Interviewer: This site on thiol peroxidase is made largely of loops, mixing charged side chains, exposed backbone and hydrophobic groups. A binder must compensate for the water it displaces from the polar parts.

The target sequence is: MASITFKGNPMTLLGNEVKVGDKAPNFTVLANDLSPVTLDDSKGKVRLISVVPSIDTGVCDAQTRKFNEEAANLDGVEVLTVSVDLPFAQKRWCATAGLEQAKTLSDHRDLSFGKAYGVAIEELRLLARAVFVINANDEVTYVEYVSEATNHPDYEKAIEAAKAAL

The starting minibinder, of 82 residues, is: GFAGVLNILIDFTEDEVENSPNPPRRRLYRRFLRLLRRIRRDRVRSARDLERRMLRFFRSLPGGIPTGLMAQFARVLLRMLQ

This is the structural model for those sequences.
Amino acid sequence: MASITFKGNPMTLLGNEVKVGDKAPNFTVLANDLSPVTLDDSKGKVRLISVVPSIDTGVCDAQTRKFNEEAANLDGVEVLTVSVDLPFAQKRWCATAGLEQAKTLSDHRDLSFGKAYGVAIEELRLLARAVFVINANDEVTYVEYVSEATNHPDYEKAIEAAKAAL
Amino acid sequence: GFAGVLNILIDFTEDEVENSPNPPRRRLYRRFLRLLRRIRRDRVRSARDLERRMLRFFRSLPGGIPTGLMAQFARVLLRMLQ
Repeated sequence: MASITFKGNPMTLLGNEVKVGDKAPNFTVLANDLSPVTLDDSKGKVRLISVVPSIDTGVCDAQTRKFNEEAANLDGVEVLTVSVDLPFAQKRWCATAGLEQAKTLSDHRDLSFGKAYGVAIEELRLLARAVFVINANDEVTYVEYVSEATNHPDYEKAIEAAKAAL
Repeated sequence: GFAGVLNILIDFTEDEVENSPNPPRRRLYRRFLRLLRRIRRDRVRSARDLERRMLRFFRSLPGGIPTGLMAQFARVLLRMLQ
């Protein structure tokens, strides 16, 4: 069971921890236009799934920019950014950030992703900071649950894992 | 409890004020931090009182629009008092 803190305060994670080698759990999240997006929508590609507590914060902004600038243009890799922000807030962020091609996905309605991947924070109803890589055959090949949610993930390892999964 | 969650939200908001590279966002969260600290100081425990304070604050913002994070923090705190 993953253990995380938020500004040093222990948090309760809902759902089950995902491990390298697992079949990737399915999910249903919302695109900016409110259409549903599932794991199958990126089938055949390597997915780097960037999970942030809220896209409106500084570390979340940096994480989203870093992965979209360094991994989204790799042939065969799809970068998905997941948070509980409403689809409208995510769309506004993309427009303001100049990253309108970023795929920001909302887990706000029922925490489908958060529970499936063990990143839903019960106390705050936000997602923990995490990174997952899922290969083209829906197998999990990289997992990072960031132990202190205000810290950055290991960008280099995540990007290397996405490349290795191609 | 409510007091524990409020302290966590204050800590998070302090971090945004201190470390965000975006000056308008820092100024906005500084105002929000003052609201959260006053809620703690006044020992607010009534959902009605909390909601009134949050709405007054949101109406005072340019355009009257909270960030998604502010709205979520308000929702979390209100849920705990209902």

What kind of evidence is there?

Designer: All structures and outcomes are computed, not measured. Each mutant is built on and compared with the incumbent, the best design so far.

Interviewer: Is S20D favourable or unfavourable for binding?

Designer: Strongly favourable, by prediction, and it is kept. The starting design, with loop residue Ser20, has no reliable placement on the target. Asp20 rests against target Gly58 and hydrogen-bonds to its backbone, which may anchor the binder.

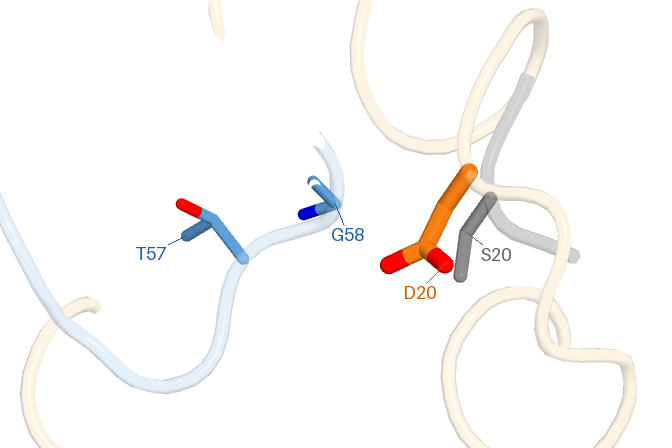
S20D near target Thr57 and Gly58, with the old side chain gray, the new one orange and target residues blue. In every panel, a dashed line is a polar contact in that particular model; a bond that most other predictions lack is treated as absent in the text.

Interviewer: Is the F12I mutant a poorer binder than the incumbent?

Designer: No, it is predicted to be far better, and takes over. In helix 1, Phe12 touches target Phe6 and Thr150, while Ile12 retains only Phe6. The contacts alone do not explain the gain; perhaps a compact, branched side chain fits more easily than a ring.

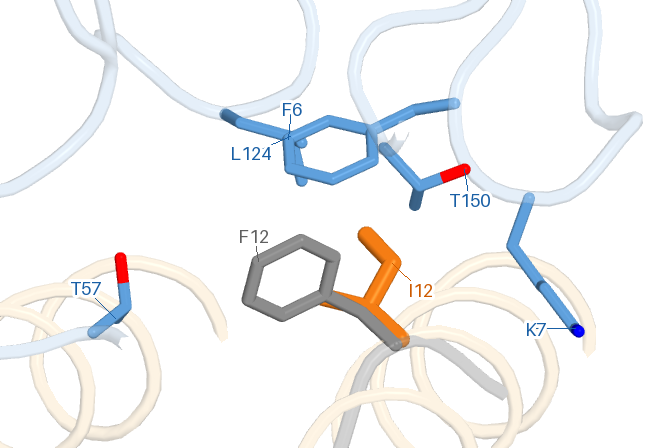
F12I near target Phe6, Leu124 and Thr150.

Interviewer: Is R25M/L69M likely to hurt the interaction?

Designer: Yes, severely in the model. In helix 2, Arg25 lies against target Asp56 and Thr57 and forms a salt bridge with Asp61; uncharged Met25 only grazes Asp56. In helix 4, Met69 keeps the backbone hydrogen bond to target Ser54 and contact with Thr57, but loses leucine's packing against Ser54. New hydrogen bonds elsewhere do not compensate, and either substitution could be responsible.

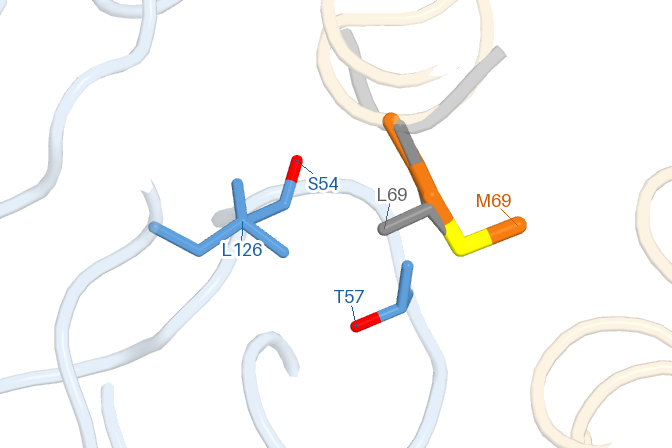
L69M near target Ser54, Thr57 and Leu126.

Interviewer: Does G4R compromise recognition of the target?

Designer: No, predicted recognition is about the same, so the incumbent stays. Neither glycine nor arginine makes a lasting target contact from this position early in helix 1.

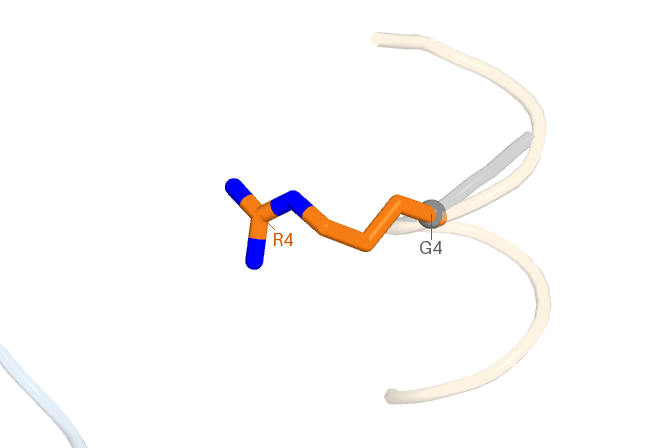
G4R, with no target residue close enough to draw.

Interviewer: How does E16Q alter recognition?

Designer: It is predicted to worsen. In helix 1, both Glu16 and Gln16 touch target Thr57 and hydrogen-bond to the Gly58 backbone. Those contacts leave the difference unexplained, though a carboxylate generally accepts stronger hydrogen bonds than an amide.

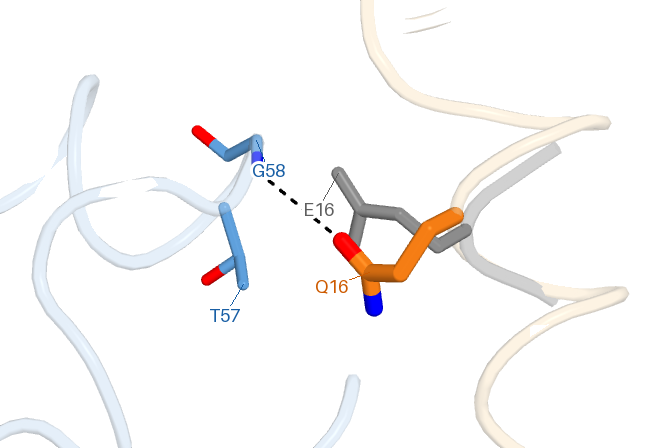
E16Q near target Thr57 and Gly58.

Interviewer: Is I8E favourable or unfavourable?

Designer: Very unfavourable, as computed. Ile8 in helix 1 lies against target Asn9 and Met11, and glutamate loses Met11, plausibly because a charge suits that hydrophobic neighbour poorly. Binder Gln72 also loses its hydrogen bond to the backbone of target Leu124.

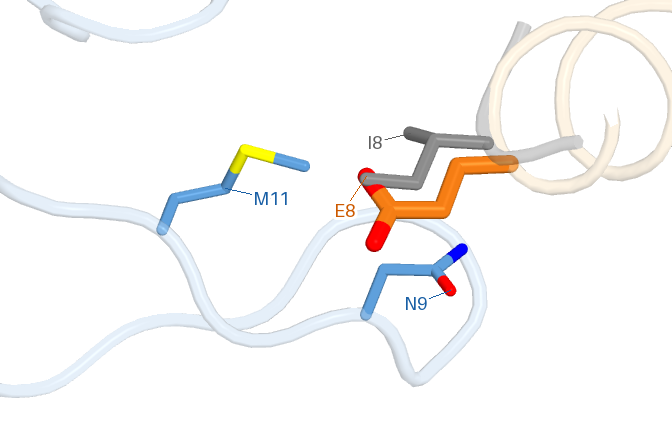
I8E near target Asn9 and Met11.

Interviewer: Does G68Y make a poorer binder?

Designer: Yes, it is predicted to. Gly68 in helix 4 only skims the target. Tyrosine reaches target Val84, Asp85 and Leu126, but binder Leu69 loses its hydrogen bond to target Ser54 and its contact with Thr57. The added bulk may displace its neighbour.

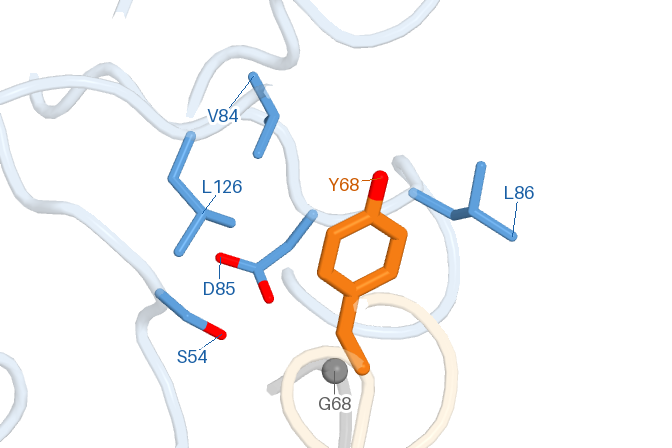
G68Y near target Ser54, Val84, Asp85 and Leu126.

Interviewer: Would E16L hurt the interaction?

Designer: Yes, a large loss is expected. Leucine still touches target Thr57, but its side chain cannot hydrogen-bond to Gly58. Binder Arg25 and Leu69 lose contacts too. Alongside the milder loss with glutamine, this suggests that both hydrogen bonding and charge matter.

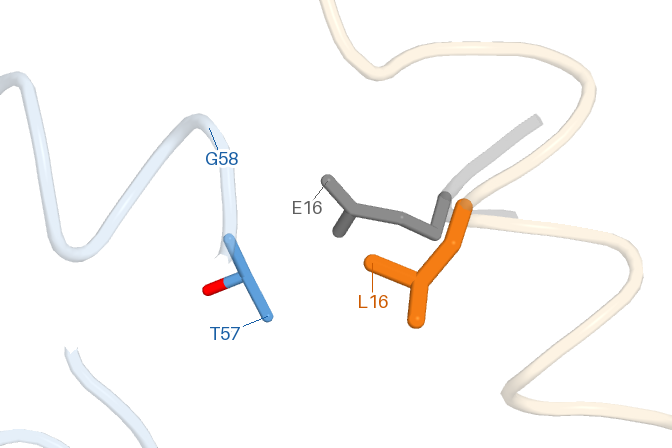
E16L near target Thr57 and Gly58.

Interviewer: Does I12L/P21L compromise recognition?

Designer: Yes, modelled recognition suffers. Leu12 keeps target Phe6 and adds Lys7, while loop residue Leu21 loses proline's faint contact with target Gly58. Binder Ile8 parts from target Met11, and binder Asp11 from target Lys7 and Asn9. Helix 1 may shift, through either substitution.

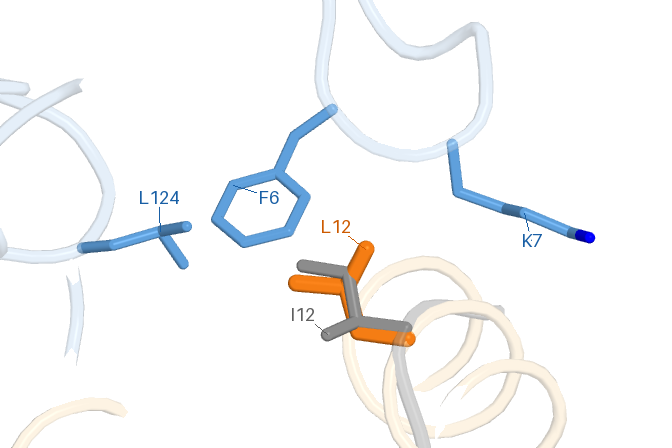
I12L near target Phe6, Lys7 and Leu124.

Interviewer: What does G68I do to recognition?

Designer: It worsens in the prediction. Unlike glycine, isoleucine presses against target Ser54, Val84, Asp85 and Leu126. Other contacts form too, but binder Ile8 and Asp11 lose partners. As with tyrosine, filling this space seems to cost contacts elsewhere.

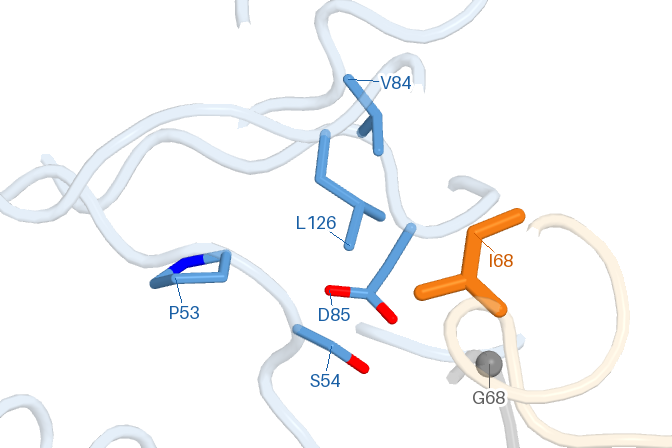
G68I near target Ser54, Val84, Asp85 and Leu126.

Interviewer: Is I12V/L69A favourable or unfavourable?

Designer: Unfavourable, by prediction. Val12 still meets target Phe6. Ala69 keeps its backbone hydrogen bond to target Ser54 but loses leucine's packing there and against Thr57. Shorter side chains may fill the interface less well, though their effects cannot be separated.

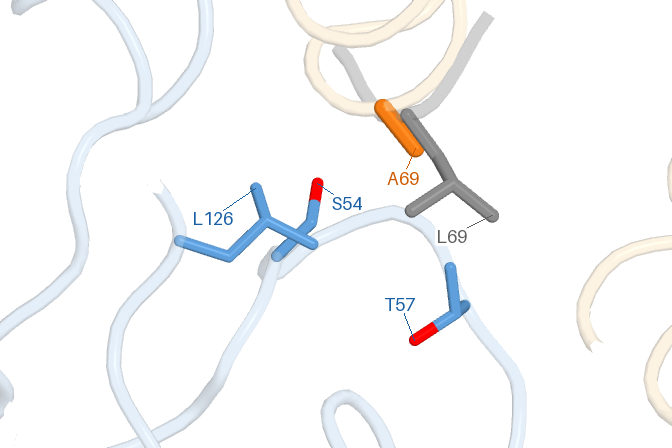
L69A near target Ser54, Thr57 and Leu126.

Interviewer: Is the R25K mutant a poorer binder?

Designer: Yes, it is modelled as poorer. Lysine forms a salt bridge and a hydrogen bond with target Asp56, giving up arginine's bridge to Asp61. Positive charge alone seems insufficient; arginine's reach and broad guanidinium group may suit this acidic patch better.

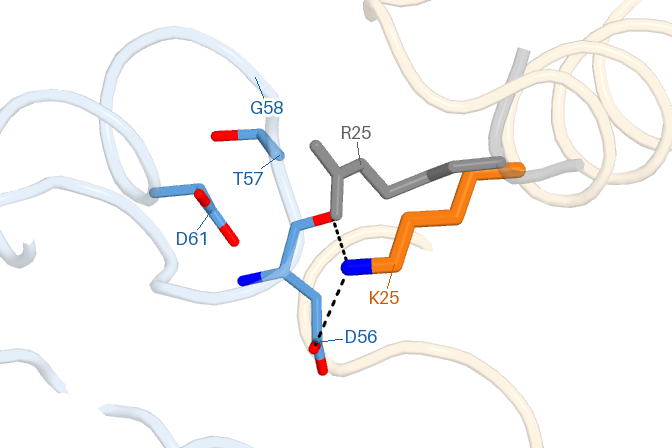
R25K near target Asp56, Thr57 and Asp61.

Interviewer: Is L9M/D15F likely to hurt the interaction?

Designer: No, it is expected to help, and both helix 1 substitutions carry forward. Met9 settles against target Leu124, which Leu9 only brushes. Phe15 gives up aspartate's salt bridge to target Lys7, still touches Lys7 and Thr150, and adds Val59. Better hydrophobic packing is plausible, but this pair alone cannot assign the credit.

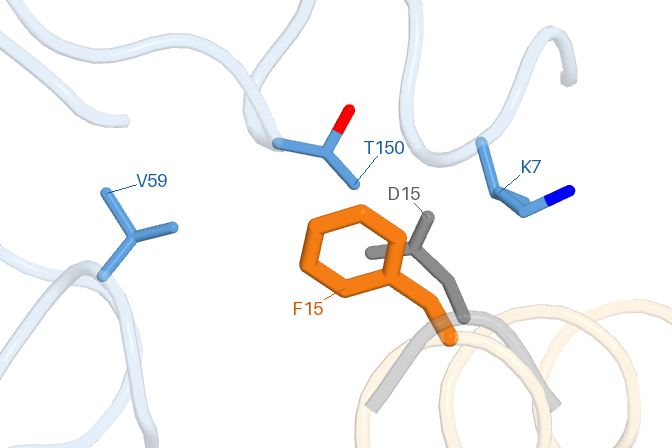
D15F near target Lys7, Val59 and Thr150.

Interviewer: Does I65Q compromise recognition?

Designer: No, computed recognition is essentially unaffected, and the incumbent stays. Loop residue Gln65 lies against target Arg92, which isoleucine scarcely reaches, but the extra contact brings no evident benefit.

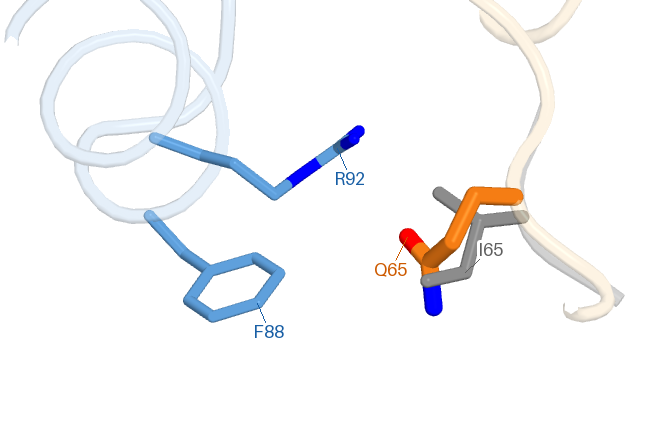
I65Q near target Phe88 and Arg92.

Interviewer: How does I12Y/R79L alter recognition?

Designer: It is predicted to worsen. Tyr12 retains target Phe6. In helix 4, Leu79 replaces a like-charge encounter with target Arg125 by packing, while binder Gln72 loses its hydrogen bond to target Leu124. An awkward ring at position 12 would echo phenylalanine, but neither substitution is isolated.

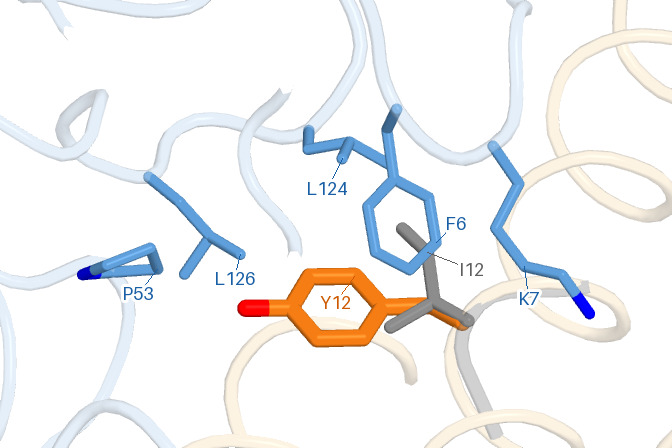
I12Y near target Phe6, Lys7 and Leu124.

Interviewer: Is F15D favourable or unfavourable?

Designer: Neither; it looks neutral in the model, so Phe15 stays. Aspartate loses target Val59 and restores the Lys7 salt bridge, apparently an even trade. Because this mutant retains binder Met9, methionine probably supplies most of the L9M/D15F gain.

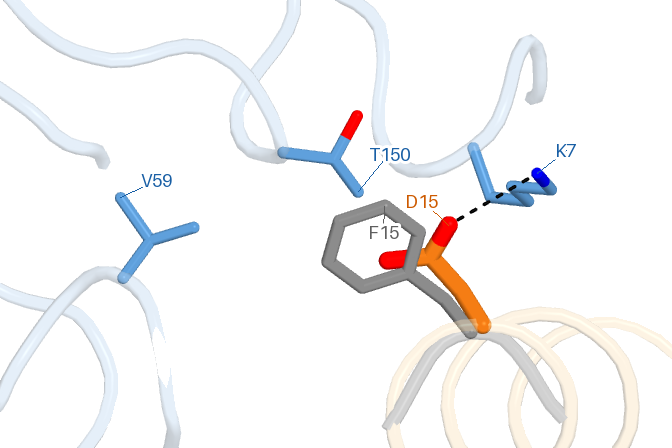
F15D near target Lys7, Val59 and Thr150.

Interviewer: Is the G4R/L28S mutant a poorer binder?

Designer: No, it is predicted to be equivalent, and is not adopted. Here Arg4 adds a hydrogen bond to the backbone of target Pro10. In helix 2, neither Leu28 nor Ser28 holds a target contact.

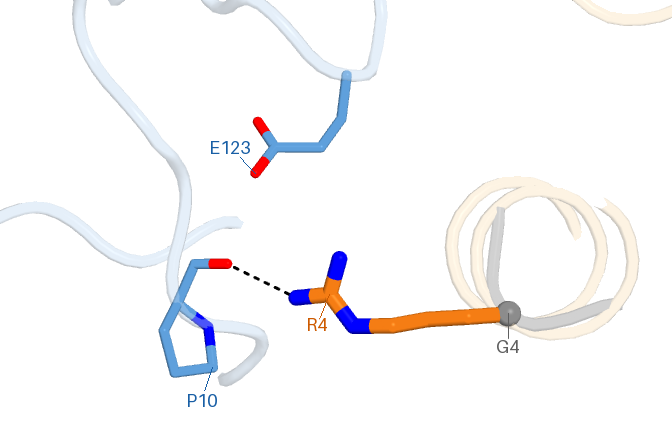
G4R near target Pro10 and Glu123.

Interviewer: Which design ranks best overall?

Designer: The one carrying L9M/F12I/D15F/S20D, which has a confidently modelled interface and is predicted to bind far better than the start.

Its sequence is: GFAGVLNIMIDITEFEVENDPNPPRRRLYRRFLRLLRRIRRDRVRSARDLERRMLRFFRSLPGGIPTGLMAQFARVLLRMLQ

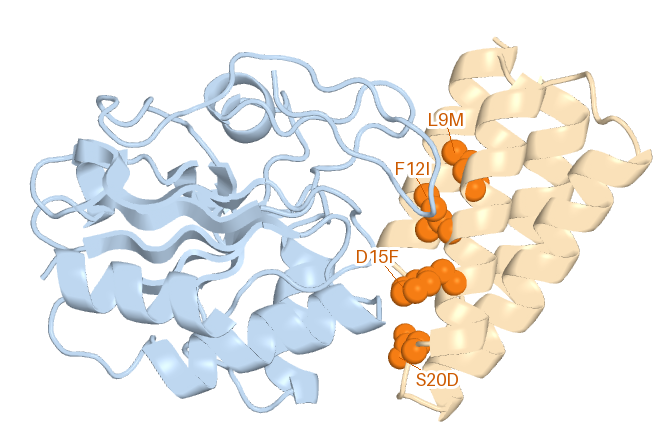
The final complex, with the target pale blue, the binder pale orange and side chains that differ from the start as orange spheres.

Interviewer: What does this target want from a binder?

Designer: The predictions favour carboxylates at binder positions 16 and 20 for the backbone of target Gly58, and arginine at 25 for target Asp61. They favour hydrophobic side chains along helix 1: Ile8 against target Met11, Ile12 against target Phe6, and probably Met9 against target Leu124. Position 15 accepts phenylalanine or aspartate. In helix 4, Leu69 holds target Ser54 and Thr57, and Gln72 bonds to the backbone of target Leu124 and Arg125, though neither is tested alone.

They disfavour a negative charge at binder position 8, neutral replacements at 16, lysine at 25, bulk at 68 and probably aromatic rings at 12, even where these add contacts.